# Fitting an antibody to an acidic patch on MazG

A glutamate in a loop just past the end of a helix is the landmark of this site, with several antibody residues gathered around it from the outset. It belongs to the target, MazG nucleotide pyrophosphohydrolase from Paenibacillaceae. None of these antibodies has been made or tested, so structures and binding outcomes alike are predictions.

Target sequence: MENPYMARAALPGMRELLAPRITIPRLVDAAHRNAIDKGWYDEPRAFGESIALMHSELSEALEDYRDGKGFTEIWFEGDKPCGIPTELADTIIRIFDLCGHLEIDLEAAILQKMAYNATRPHRHGGKTL

Starting Fv: VH: QVQLVQSGAEVKKPGASVKVSCKASGYINSRQKIHWVRQAPGQGLEWIGYITLGTDFEYYNQKFKNRVTMTRDTSTSTAYMELSRLRSEDTAVYYCARVRGIQPGGIVGLGIWGQGTTLTVSS VL: DIQMTQSPSSLSASVGDRVTITCKASQSLLHDGNNYLNWYQQKPGKAPKLLIYAASSLQSGVPSRFSGSGSGTDFTLTISPVQAEDFATYYCQQVYTATLTFGAGTKLELK

Numbering is sequential along each chain. Antibody residues carry VH or VL, and all others are the target's.

That glutamate is Glu103. CDR-H1 covers its loop, CDR-H2 lies against the helix bearing Asp29, His32, Arg33 and Ile36, and VL meets the loop around Pro44. Each trial makes swaps in the template, meaning the best design so far, and is compared with it.

## Trial 1

VH Ile102→Arg/Gly106→Asn with VL His31→Met/Tyr96→Ile ranks lower. In the template, VH Ile102 rests against target Leu102, while VL His31 and VL Tyr96 flank Pro44, hydrogen bonding to its backbone and to Glu103, respectively. Losing both rings plausibly loosens that hold, but the variant cannot be placed reliably, so the cause stays open.

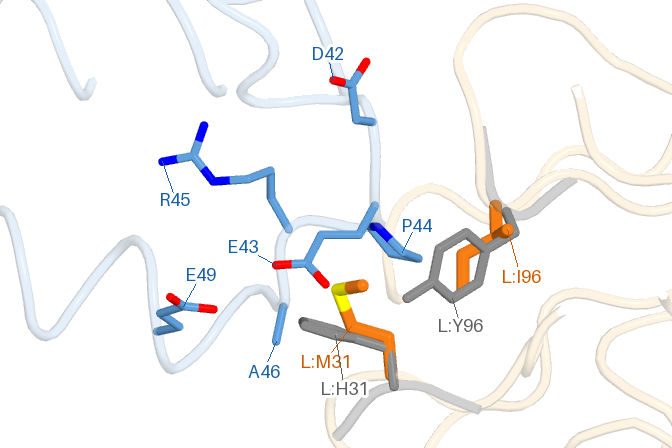
VL His31→Met/Tyr96→Ile overlaid on the template's pose near Glu43 and Pro44, with old side chains gray, new ones orange and target residues blue. Only one of the repeated predictions is pictured each time, with dashes for its possible hydrogen bonds; only those that persist from model to model count as bonds in the text.

## Trial 2

VH Lys33→Thr with VL Tyr96→Phe is a poorer predicted binder. VH Lys33 in CDR-H1 hydrogen bonds to the backbone of Gly100 and His101, at a helix end where exposed carbonyls suit a positive charge. Threonine is probably too short for this, and phenylalanine lacks a hydroxyl to offer Glu103. The new binding geometry is uncertain, and either loss could matter.

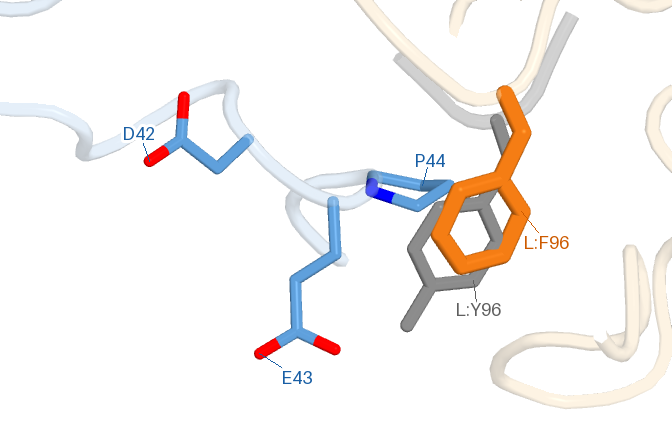
VL Tyr96→Phe beside target Asp42, Glu43 and Pro44.

## Trial 3

Combining VH Arg31→Met/Lys33→Arg/Glu58→Thr with VL His31→Ser lowers the ranking. The swaps remove the side chains that pair with Asp29 and bond to the Pro44 backbone, and put a bulkier charged group in place of the lysine at the helix end. No dependable arrangement emerges to show which change is responsible.

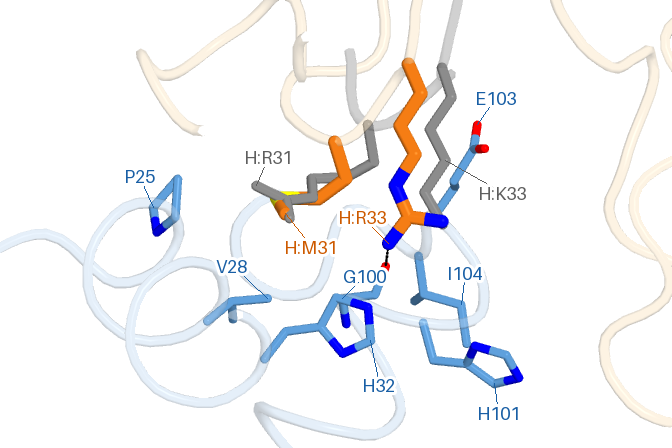
VH Arg31→Met/Lys33→Arg near target Val28, Gly100, His101 and Glu103.

## Trial 4

VH Glu58→Asp/Val99→Arg ranks higher, and both swaps enter the template. VH Asp58 in CDR-H2 keeps the backbone hydrogen bond to Arg33 and adds a salt bridge with it. In CDR-H3, the valine only grazes Glu103, whereas VH Arg99 lies against it. Each new side chain sits by an opposite charge, so either may contribute.

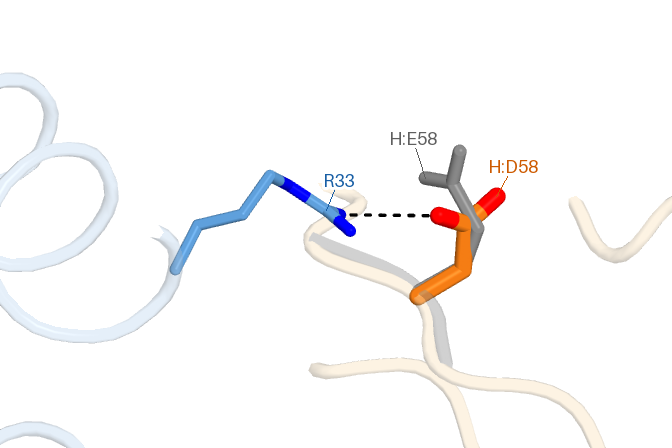
VH Glu58→Asp beside target Arg33.

## Trial 5

VH Phe57→Gln with VL Tyr36→Ile/Tyr96→Lys/Ala98→Tyr ranks far lower. VH Phe57 in CDR-H2 spreads across Asp29, His32, Arg33 and Ile36, both VL tyrosines lean on Pro44, and VL Ala98 shares a backbone hydrogen bond with Tyr41. The variant has no trustworthy placement. Stripping aromatic rings from separate parts of the interface is a likely reason.

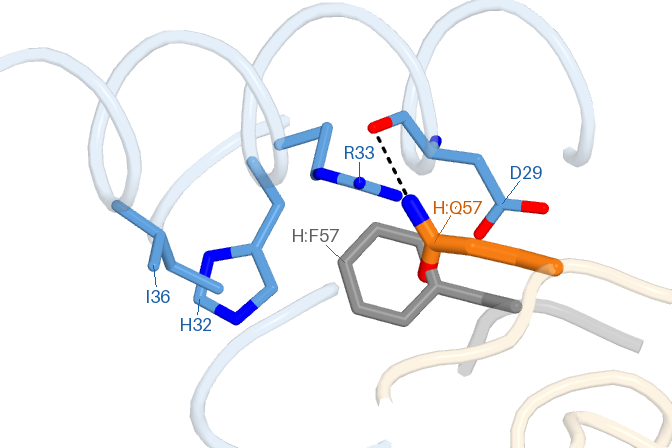
VH Phe57→Gln with target Asp29, His32, Arg33 and Ile36.

## Trial 6

VH Arg31→Met with VL Ala98→Leu is a far better predicted binder and becomes the template. VH Met31 stays against Glu103, Ile104 and Asp105, giving up the arginine's Val28 contact and its salt bridge to Asp29. In CDR-L3, VL Leu98 trades the backbone bond with Tyr41 for packing against Ile36 and Tyr41.

Burying more nonpolar surface may outweigh the lost polar contacts, though neither swap is tested alone. The same methionine appears in trial 3, a reminder that a losing combination does not condemn each of its members.

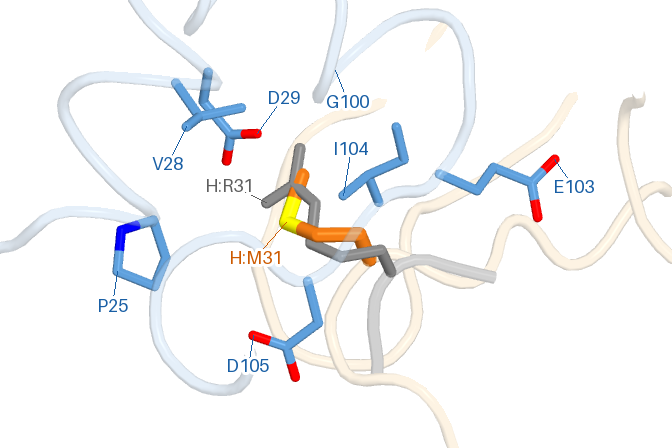
VH Arg31→Met among target Val28, Asp29, Glu103, Ile104 and Asp105.

## Trial 7

With VH Ser30→Tyr and VL Leu98→Ile, the design ranks lower. The CDR-H1 serine hydrogen bonds to Asp105, which the tyrosine merely brushes. Isoleucine, branching closer to the backbone than leucine, keeps Ile36 but loses Tyr41. Elsewhere VH Met31 reaches Val28 and VH Lys33 gains a salt bridge to Glu103, apparently without making up the difference.

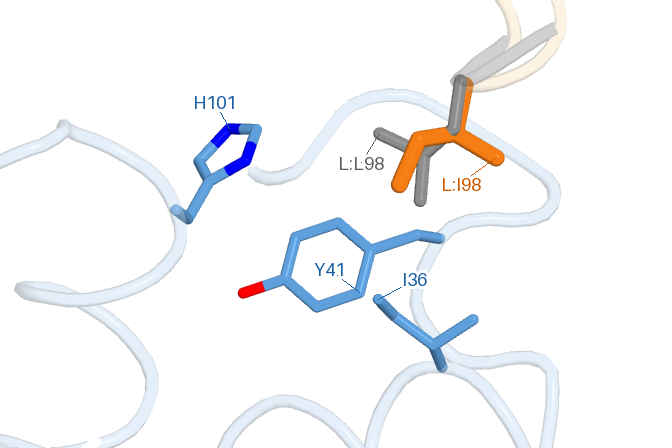
VL Leu98→Ile near target Ile36, Tyr41 and His101.

## Trial 8

VH Met31→Gln/Gly101→Asp ranks about level, so the template stays. Glutamine lies against Val28, Glu103 and Ile104, suggesting that a polar side chain of similar length can stand in for methionine. VH position 101 has no lasting target contact before or after. VH Ser30 gains a backbone hydrogen bond to Asp105, while VH Lys33 loses its bond to Gly100.

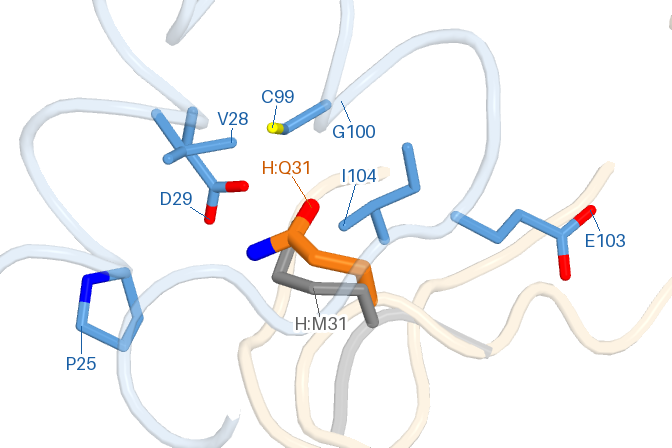
VH Met31→Gln near target Val28, Glu103 and Ile104.

## Trial 9

Pairing VH Ser30→Tyr with VL Tyr36→Gly gives a far poorer predicted binder. The Asp105 hydrogen bond disappears again, and glycine leaves nothing where the CDR-L1 ring meets Pro44. VH Lys33 also exchanges its backbone bond to Glu103 for a salt bridge. Trial 7 shares the VH swap and falls less, which points to VL Tyr36 as an important support.

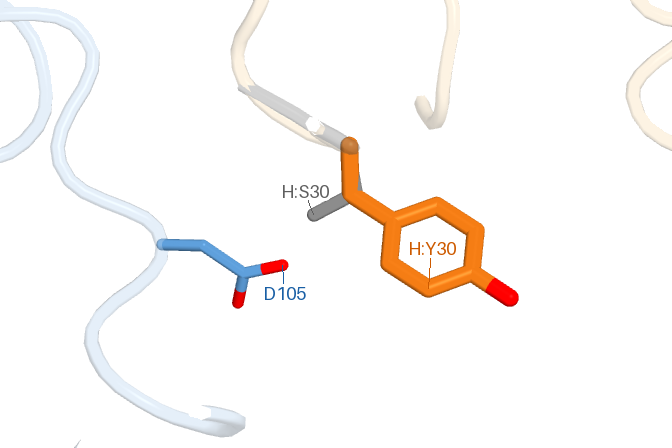
VH Ser30→Tyr beside target Asp105.

## Trial 10

VH Asn29→Asp/Phe57→Val ranks far lower. VH Asn29 hydrogen bonds to the Glu103 backbone, and aspartate both lacks its donor group and brings negative charge to an acidic loop. Valine is hydrophobic but probably too small to span the helix as phenylalanine does. Both explanations are tentative, since the modelled complex is unreliable.

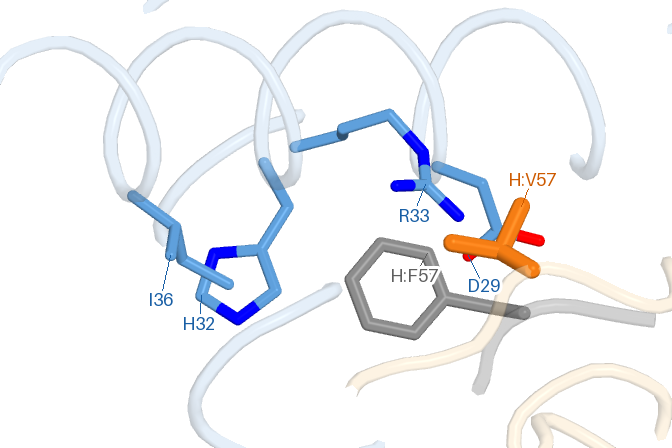
VH Phe57→Val with target Asp29, His32, Arg33 and Ile36.

## Trial 11

VH Ser30→Gly/Thr55→Leu/Phe57→Pro with VL Leu98→Thr makes a much poorer predicted binder. Gone are the hydroxyls that bond to Asp105 and Asp29, the ring on the helix, and the leucine against Ile36 and Tyr41. Proline may also distort CDR-H2. Where this variant sits is unclear, and the effects cannot be separated.

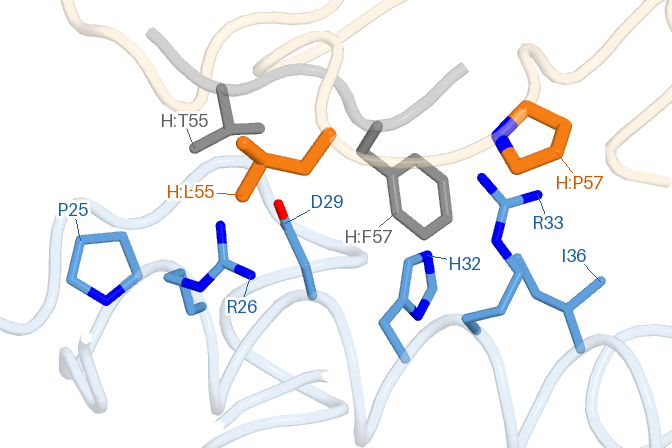
VH Thr55→Leu/Phe57→Pro overlaid on the template's pose near target Asp29, His32, Arg33 and Ile36.

## Trial 12

After VH Phe57→Lys/Arg99→His, the ranking drops sharply. VH Arg99 only skims Glu103 in this template, so suspicion falls mainly on losing the broad contact of VH Phe57, although no reliable structure confirms it. Lysine might suit target Asp29, but it offers no flat face and would sit near the like charge of Arg33.

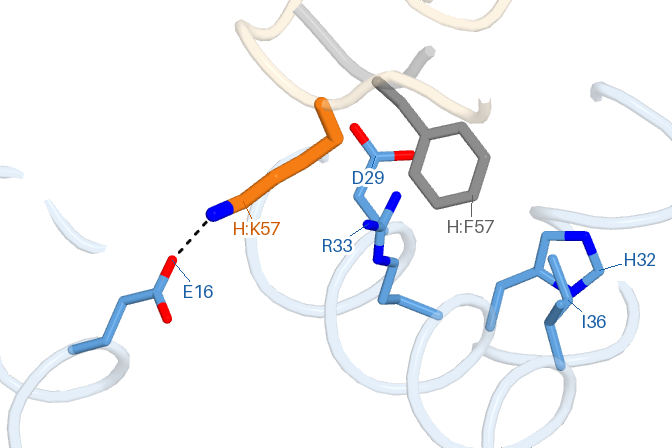
VH Phe57→Lys with target Asp29, His32, Arg33 and Ile36.

## Trial 13

VH Arg99→Lys with VL Tyr96→Ser ranks far lower. The lysine gains a salt bridge to Glu103, and VH Met31 picks up Val28. However, serine keeps only Pro44, where the CDR-L3 tyrosine also covers Glu43. Hydrogen bonds from VH Lys33 to the His101 backbone and from VL His31 to the Pro44 backbone vanish too. A new charge pair seems unable to offset these scattered losses.

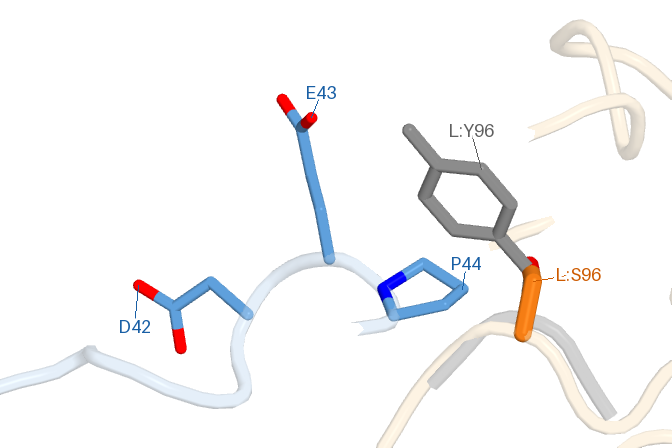
VL Tyr96→Ser beside target Asp42, Glu43 and Pro44.

## Trial 14

VH Ile28→Thr/Thr52→Arg/Asp58→Thr/Gly109→Leu is a better predicted binder, and all four swaps are carried forward. In CDR-H2, VH Thr52 has no persistent contact, but VH Arg52 forms a salt bridge with Asp29, rests on Gly100 and takes over the bond to its backbone from VH Lys33. VH Met31 also reaches Val28.

VH Thr58 keeps the backbone bond to Arg33 without the salt bridge, and VH positions 28 and 109 remain without stable target contacts. The arginine, linking an acidic side chain to a helix end, is the likeliest contributor, though it is not isolated.

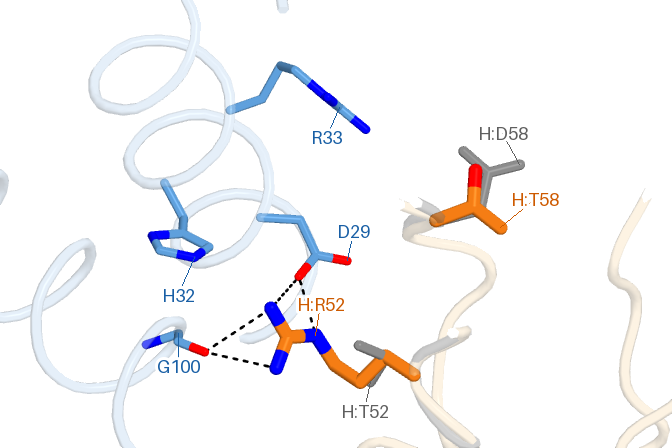
VH Thr52→Arg/Asp58→Thr near target Asp29, His32, Arg33 and Gly100.

## Trial 15

VH Ser30→Thr/Tyr50→Leu leaves the ranking essentially unchanged and is not adopted. Threonine preserves the hydrogen bond to Asp105, and replacing VH Tyr50 removes only a glancing contact with His32. Elsewhere VH Lys33 regains its bond to Gly100, while VH Phe57 loses touch with Ile36.

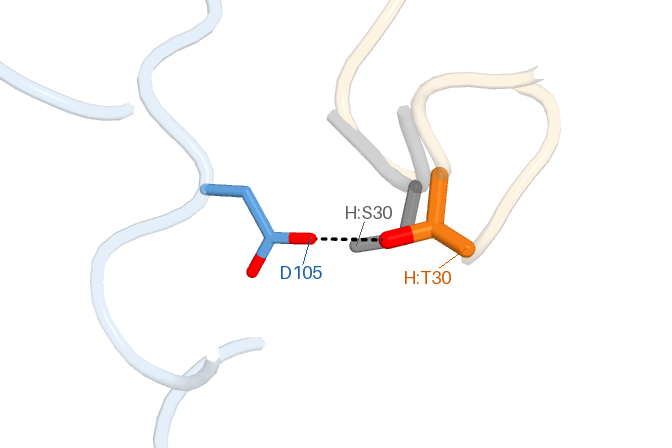
VH Ser30→Thr beside target Asp105.

## What this target wants

The best design is that of trial 14, a far better predicted binder than the start, with a moderately confident modelled interface. It carries VH Ile28→Thr/Arg31→Met/Thr52→Arg/Glu58→Thr/Val99→Arg/Gly109→Leu and VL Ala98→Leu.

Final Fv: VH: QVQLVQSGAEVKKPGASVKVSCKASGYTNSMQKIHWVRQAPGQGLEWIGYIRLGTDFTYYNQKFKNRVTMTRDTSTSTAYMELSRLRSEDTAVYYCARRRGIQPGGIVLLGIWGQGTTLTVSS VL: DIQMTQSPSSLSASVGDRVTITCKASQSLLHDGNNYLNWYQQKPGKAPKLLIYAASSLQSGVPSRFSGSGSGTDFTLTISPVQAEDFATYYCQQVYTLTLTFGAGTKLELK

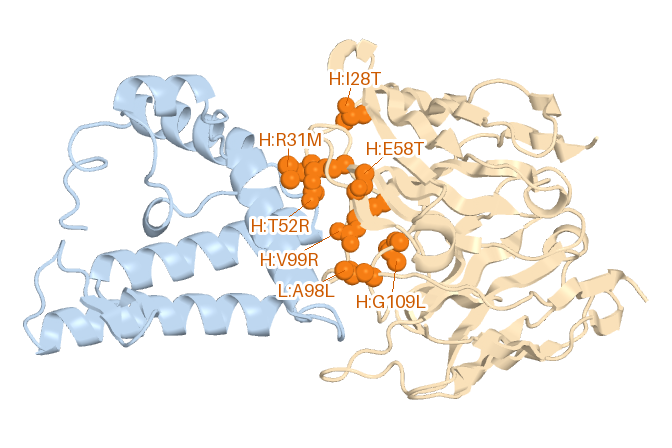
The whole final complex, with the target pale blue, the antibody pale orange and side chains that differ from the start as orange spheres.

Every trial changes several residues, so preferences at single positions are inferences. Around target Asp29 and the stretch from Gly100 to Asp105, the predictions favor well-placed positive charges and hydrogen bond donors: VH Lys33, VH Arg52 and VH Arg99, the last now pairing with Glu103 and bonding to the Leu102 backbone. VH Asn29, VH Thr55 and a small hydroxyl side chain at VH position 30 support them. Charge appears optional at VH position 31, where methionine or glutamine serves, and at VH position 58, which holds Arg33 through its backbone.

For packing, the predictions favor phenylalanine at VH position 57 across the helix, leucine at VL position 98 against Ile36 and Tyr41, and the rings of VL His31, VL Tyr36 and VL Tyr96 around Pro44. They argue against replacing those rings with small or flexible side chains, crowding Asp105 with a bulky residue, or gaining a salt bridge at the cost of packing and backbone hydrogen bonds.